# Designing a minibinder for a Fur family regulator

The target is a Fur family transcriptional regulator from Gammaproteobacteria.

Target sequence: MIKSMDGKAIQGQHNHRGCVDHALQTAEQICLKKDVRLTAIRRRVLELICANHKAIGAYELLDLFRVQDPKAKPVTIYRALDFLMAVGLVHKIESLNAFIGCLQAETQHKSAILICDQCKNAYEIDATSVYDSIFALSEAVQFRPQYLTLELHGLCASCSKV

Starting binder sequence: GRRVVIEVRGRARLKNGEIISFTGRADIDLDDPDDDEDQWEITFSVELSIDDDDIPEREYFDIGQWAYMEALKRARAAAAQ

The predicted pose of the binder on its target:
Amino acid sequence: MIKSMDGKAIQGQHNHRGCVDHALQTAEQICLKKDVRLTAIRRRVLELICANHKAIGAYELLDLFRVQDPKAKPVTIYRALDFLMAVGLVHKIESLNAFIGCLQAETQHKSAILICDQCKNAYEIDATSVYDSIFALSEAVQFRPQYLTLELHGLCASCSKV
Amino acid sequence: GRRVVIEVRGRARLKNGEIISFTGRADIDLDDPDDDEDQWEITFSVELSIDDDDIPEREYFDIGQWAYMEALKRARAAAAQ
């Protein structure tokens, strides 16, 4: 019998500084391993993304970034996002043209991203068994996958009750 | 120094249903051939087929985002030749 996970959901509005600091420490470790620099700008953009559990667009990121750096230009955000995606710290949700942090990068978990189309909250779940199944199927037809992305769009529990 | 000019052309459907054309232009200064792409000096702009005043700022920004990332992809390919 498969046990359901407890319904304890992490609310984006209840994030405190500890969760963001952990994500930043993980990012520093990943950048060190990959021999790339987590510049002040890149760190700040990642911090802003991780402070929300909602997917956030580049336009909103610029507005937030300008609170402390009023002269920041759009290219500053575009360039930082490109870097953060390339190193695996940020995931772009194409259908929303928005970004979320990949908080499980430290454990190398194979994750699926769940997106609520109503409230725009995003969640990560451990999807290792699903990845393993898909890789086994692809191997059976002699396809060599280079990467797999699992994105599910739907309604979260709160939005389903309405 | 060396300069690479990349133009990215595309079409976008606005929320009001209108389809417009755009050209993103990246002027990249590659003065030091040993520079990582982090060090590239990039001047970037977008021209639209409509007046800038006739498009909501958010949609203009989103077009710029798409064009910049595509231009950067092409710049990497050009630098790798």

All structures and changes in binding described here are computed predictions, not measurements.

## The binder helix and target Y78

What does G64Y+Q65F+Y68F do to the starting binder?

Predicted binding is reduced. In the starting helix, G64 grazes target Y78, Q65 hydrogen-bonds to target Y78 and N97, and Y68 lies against target V75, Y78 and R79. Two new rings may crowd this patch, but the mutant cannot be placed reliably, and no single mutation can be blamed.

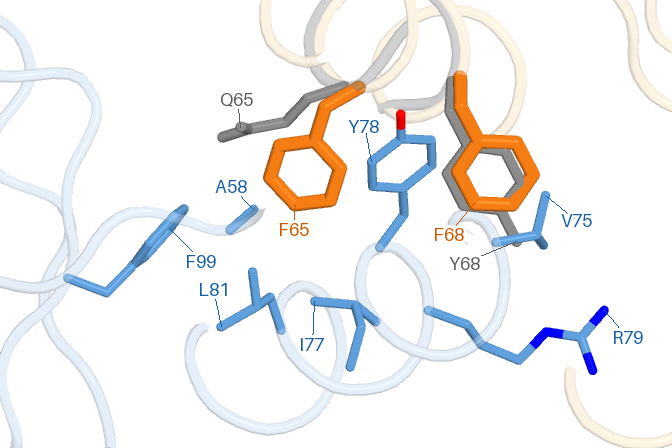
Q65F and Y68F overlaid on the earlier pose near target V75, Y78, R79 and F99, with old side chains gray, new ones orange and target residues blue. Only one of the repeated predictions is pictured each time, with dashes for its possible hydrogen bonds; the text goes by what most predictions agree on, which may be fewer bonds.

How does F44V+F61L+L72E compare with the starting design?

It reduces predicted binding, leaving no dependable pose. Binder F61 normally nestles among target A58, Y59, L62, P74 and Y78, while strand residue F44 covers target V75. Smaller side chains probably fill these sites less well, and L72E puts an acid where leucine met the target's acidic D82.

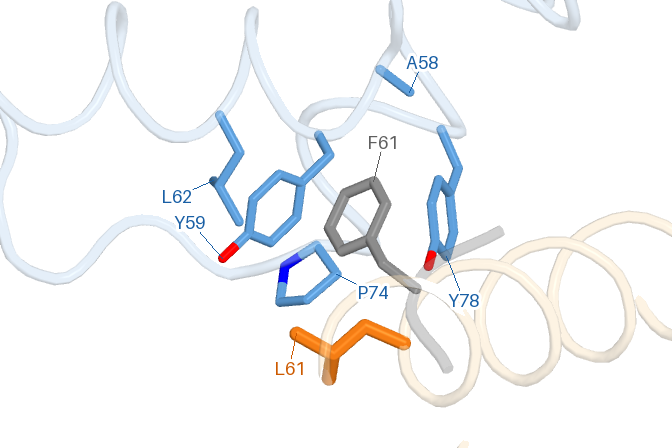
F61L overlaid on the earlier pose, with target A58, Y59, L62, P74 and Y78.

What about E37K+D38H+F61Y?

Predicted binding is reduced, and the binder's position becomes uncertain. In the loop, E37K removes a like charge near target D82, but D38H gives up the acid that pairs with target R42. Tyrosine at 61 also adds a hydroxyl that a largely nonpolar site may not accommodate.

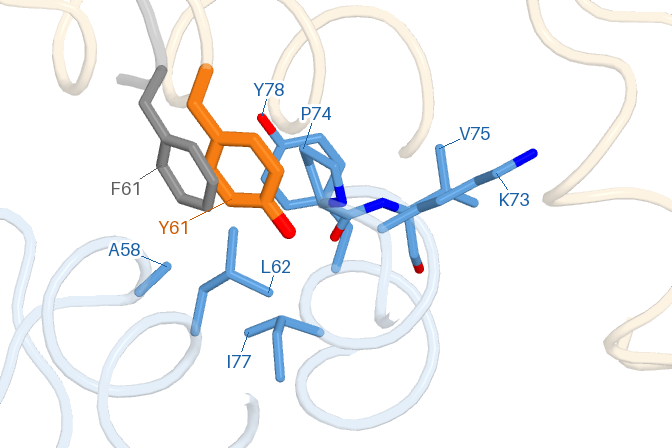
F61Y overlaid on the earlier pose, with target A58, L62, P74 and Y78.

## Around target D82, R42 and Y59

What follows from E37K+L72E+R76N?

The result is reduced predicted binding, with no trustworthy model of the complex. All three binder positions start near target D82. Lysine at 37 should suit that acid, but R76N forfeits a salt bridge to it and L72E may repel it.

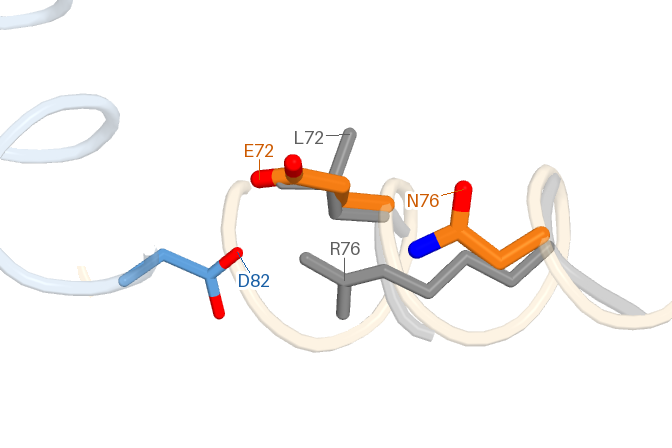
L72E and R76N overlaid on the earlier pose beside target D82.

How does D38S+F44L+M69Q fare?

Predicted binding is reduced. Binder D38 originally forms the salt bridge with target R42, and F44 and M69 rest on target V75 and M85. Losing a charge and some nonpolar surface could explain the result, though the new contacts cannot be resolved.

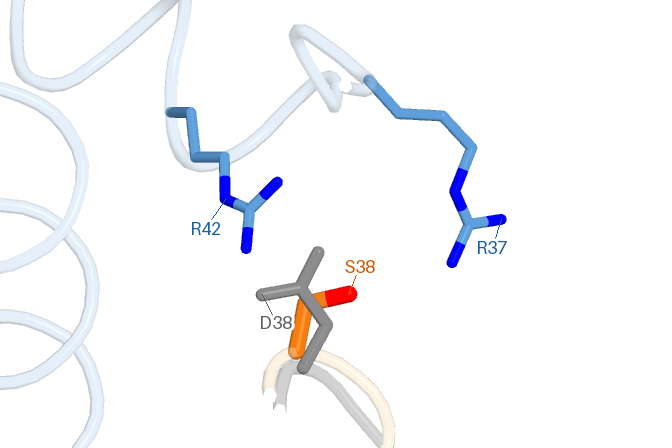
D38S with target R37 and R42.

Which way does E37H+F61T+Y68R move the prediction?

This mutant has reduced predicted binding and no settled pose. It removes the acid near target D82, but also both helix rings that flank target Y78. Threonine is small for the site at 61, and arginine at 68 would bring positive charge close to target R79.

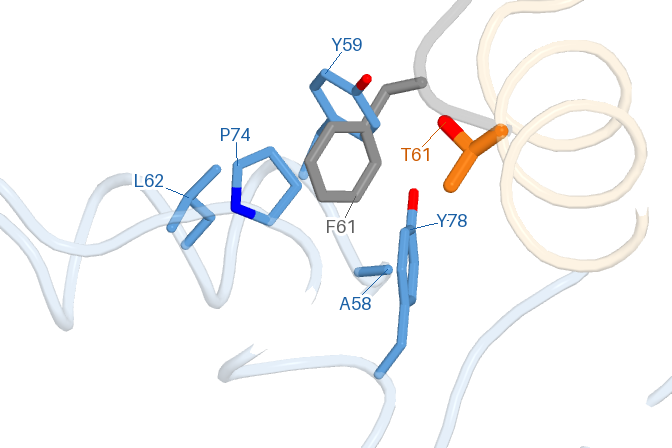
F61T with target A58, Y59, L62, P74 and Y78.

What is the effect of E57G+G64A+R76M?

Predicted binding is reduced, again without a reliable pose. Glycine cannot reproduce binder E57's side-chain contact with target Y59, and methionine cannot replace R76's salt bridge to target D82. Those losses obscure any effect of alanine at 64, next to target Y78.

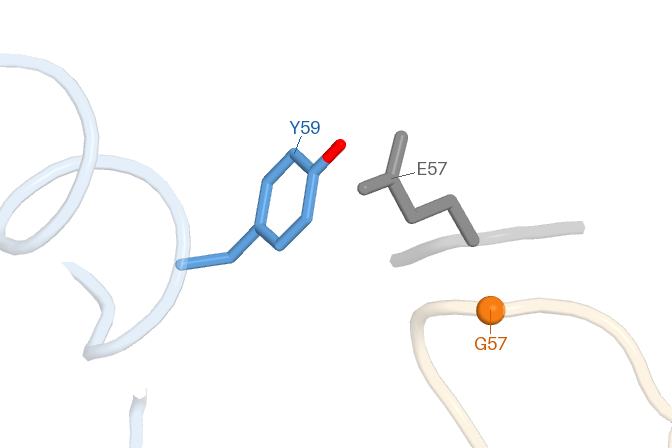
E57G beside target Y59.

## The loops and the helix face

Does K15E alter the starting design's prospects?

Predicted binding is essentially unchanged, so the mutation is not kept. Neither side chain at this binder loop position makes lasting contact with the target, which probably explains why reversing the charge matters so little.

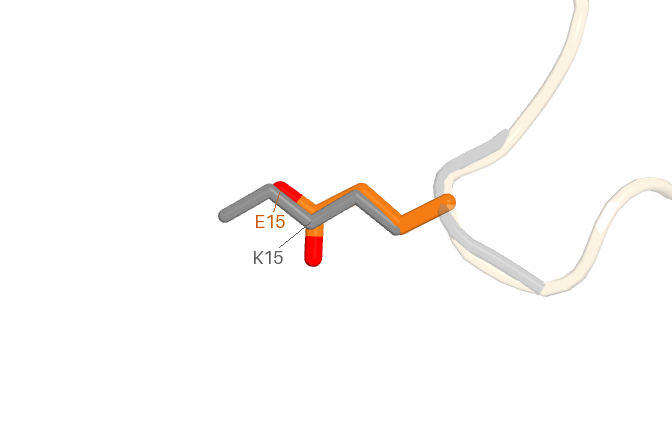
K15E, with no target residue close enough to draw.

What does Y68F do alone?

It greatly improves predicted binding, and this mutant becomes the best design so far. Phenylalanine meets the same target residues as tyrosine: V75, Y78 and R79. The contacts therefore do not explain the gain, though the hydroxyl may have been costly to bury. The first mutant also contained Y68F, so its loss probably involved G64Y, Q65F or the combination.

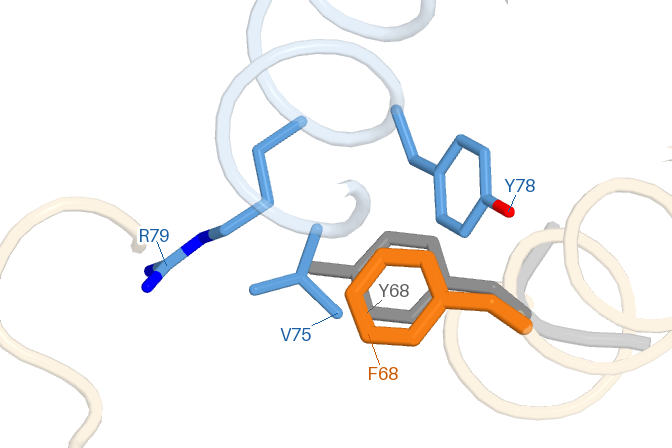
Y68F against target V75, Y78 and R79.

With F68 in place, what comes of I42L+R58L+M69I?

Predicted binding is sharply reduced, and the pose is no longer dependable. In the best design so far, strand residue I42 leans on target R79, R58 touches target Y59 and pairs with target E60, and M69 contacts target Y78. Leucine cannot keep the salt bridge, and the other two mutations may fit less snugly.

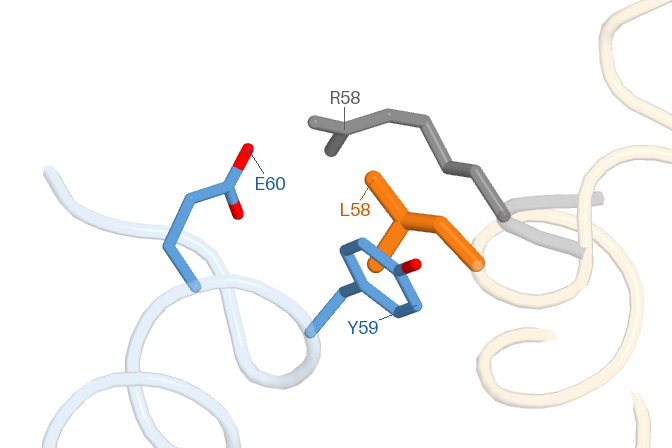
R58L overlaid on the earlier pose beside target Y59 and E60.

How does D38N+D62N+Q65H measure up?

Predicted binding is reduced. Binder N38 loses the salt bridge to target R42, while position 62 still only brushes target N97. Binder H65 keeps its contacts with target Y78 and adds one with F99, but lacks glutamine's hydrogen bond to N97. Binder I42 also slips off target R79. These losses may outweigh the new packing.

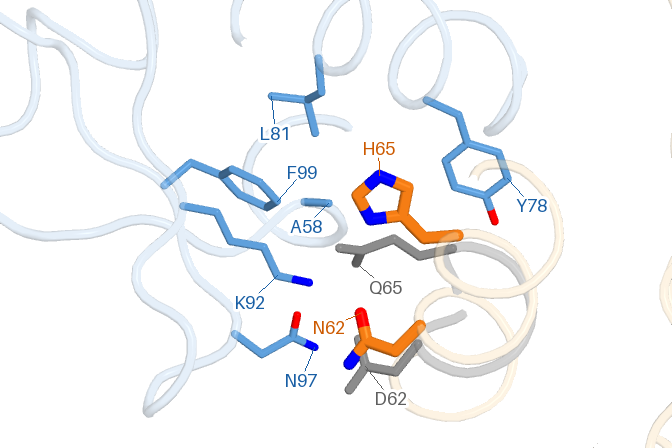
Q65H and D62N with target Y78, K92, N97 and F99.

What happens with D38S+M69F+L72M?

Predicted binding is improved, making this the best design so far. Binder S38 trades the salt bridge for backbone hydrogen bonds with target R42 and R79, and rests against target F83. The ring of binder F69 spreads over target D82, M85 and F99, M72 stays on D82, and F44 now reaches target Y78.

Broader packing is a plausible cause, but the credit belongs to the set. D38S also appeared in a mutant with reduced predicted binding, so its companions or the presence of F68 evidently matter.

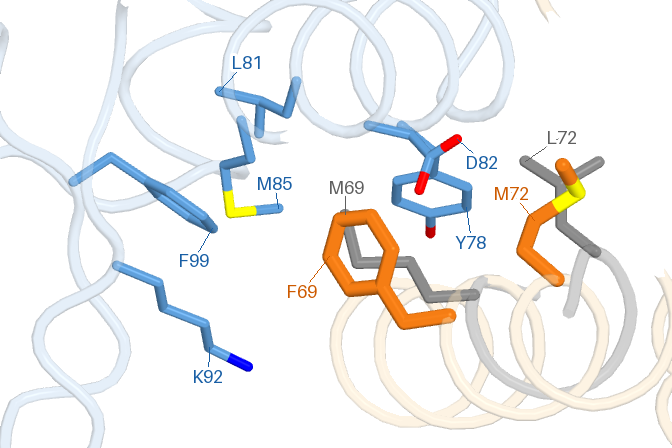
M69F and L72M with target Y78, L81, D82, M85 and F99.

Building on that design, what does D29I+Q39D+Q65E do?

It improves predicted binding and takes over as the best design so far. Binder D39 touches target V36 and forms a salt bridge with R42, where glutamine had no stable contact. Binder E65 stays on target Y78 without the hydrogen bond to N97, and strand residue I29 makes no lasting contact.

The new salt bridge may drive the gain, although it is not tested alone and binder S38 loses its backbone hydrogen bonds. Since E65 does without the N97 bond, that bond's loss is a doubtful explanation for the earlier Q65H mutant.

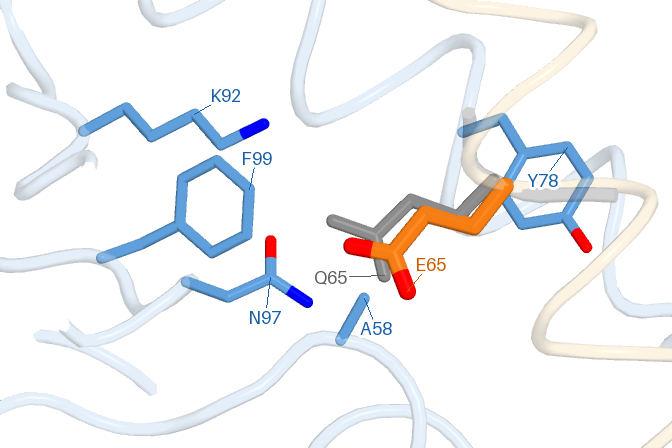
Q65E with target Y78, K92, N97 and F99.

## The margins and the target Y78 patch

Does D35V make a difference?

Predicted binding is about the same, and the mutation is dropped. Neither residue at this binder loop position engages the target steadily. Other contacts shift, with binder D39 gaining a salt bridge to target R37 and leaving V36, but the net effect is negligible.

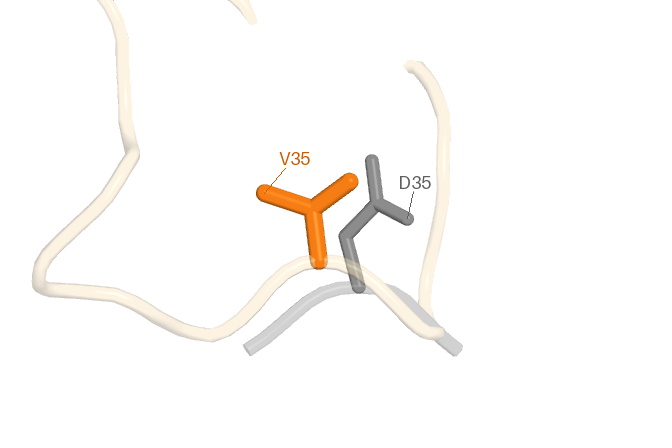
D35V, with no target residue near enough to show.

What does I42S+F61V+G64W yield?

Predicted binding is greatly reduced, with no credible pose. Serine offers less surface than binder I42 for packing on target R79, and valine probably underfills the site of F61. Tryptophan adds considerable bulk where glycine only skimmed target Y78. Any of these could contribute.

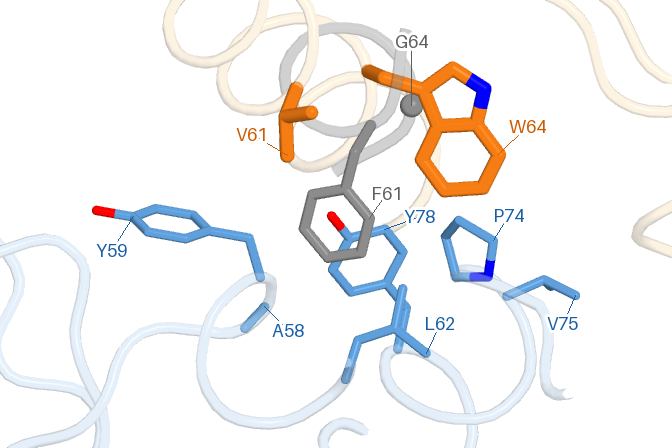
F61V and G64W with target A58, Y59, L62, P74 and Y78.

How does the binder respond to D36M+Y60R+K73R?

Predicted binding is effectively unchanged, so none of these is carried forward. Binder position 36 loses faint contacts with target K34 and V36, while helix positions 60 and 73 have no persistent partner before or after. Binder E37 gains a salt bridge to target K34 as S38 leaves target F83, changes that may offset each other.

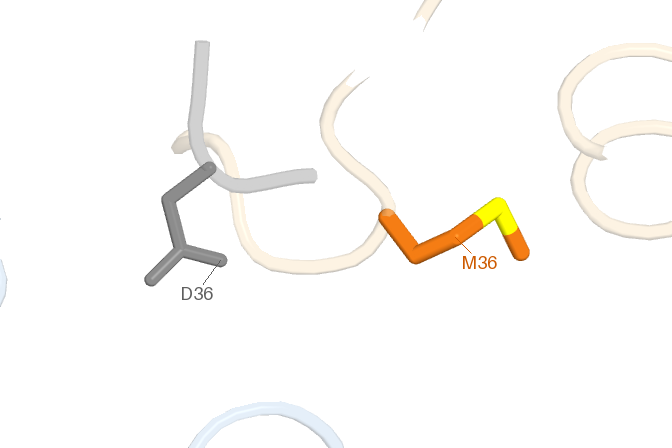
D36M, with no target residue within drawing range.

What does D54E do?

It leaves predicted binding much as it was and is not retained. The binder loop keeps its negative charge, and neither acid holds a contact with the target.

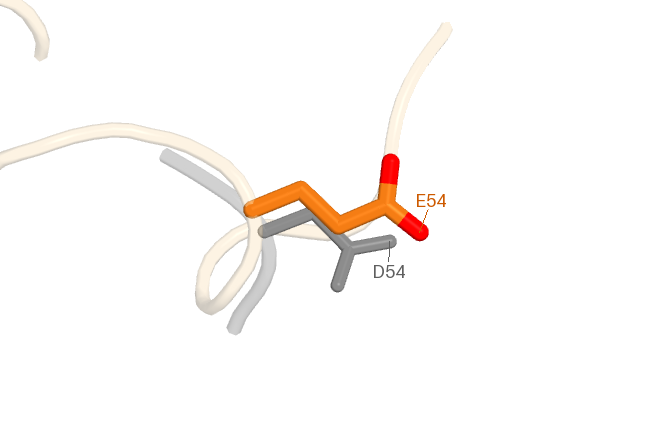
D54E, with no nearby target residue to display.

## The whole interface

The best design overall carries D29I+D38S+Q39D+Q65E+Y68F+M69F+L72M. Its predicted binding is greatly improved over the start, and its interface is modelled with confidence.

Final binder sequence: GRRVVIEVRGRARLKNGEIISFTGRADIILDDPDDDESDWEITFSVELSIDDDDIPEREYFDIGEWAFFEAMKRARAAAAQ

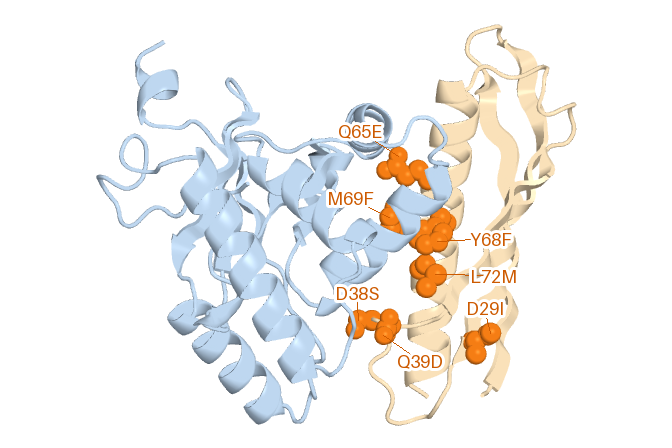
The final complex, with the target pale blue, the binder pale orange and side chains that differ from the start as orange spheres.

The predictions favor a cluster of aromatic rings around target Y78. Binder F61 fills the site lined by target A58, Y59, L62 and P74, F68 lies along target Y78, R79 and D82, and F69 extends to target L81 and M85. Binder F44, I42, E65 and M72 complete the packing. Only the preference for phenylalanine over tyrosine at 68 is established by a single mutation.

At the edges, the favored design pairs binder D39 with target R42, E57 with target R66 and Y59, and R76 with target D82. Binder S38 rests on target F83 and A86, and R58 on target Y59.

The predictions argue against replacing binder F61, shrinking F44, enlarging G64, putting an acid at 72 or removing the charge at 76, although each was tried only alongside other mutations. The changes tried at binder positions 15, 35, 36, 54, 60 and 73, which have little or no target contact, offer no predicted gain.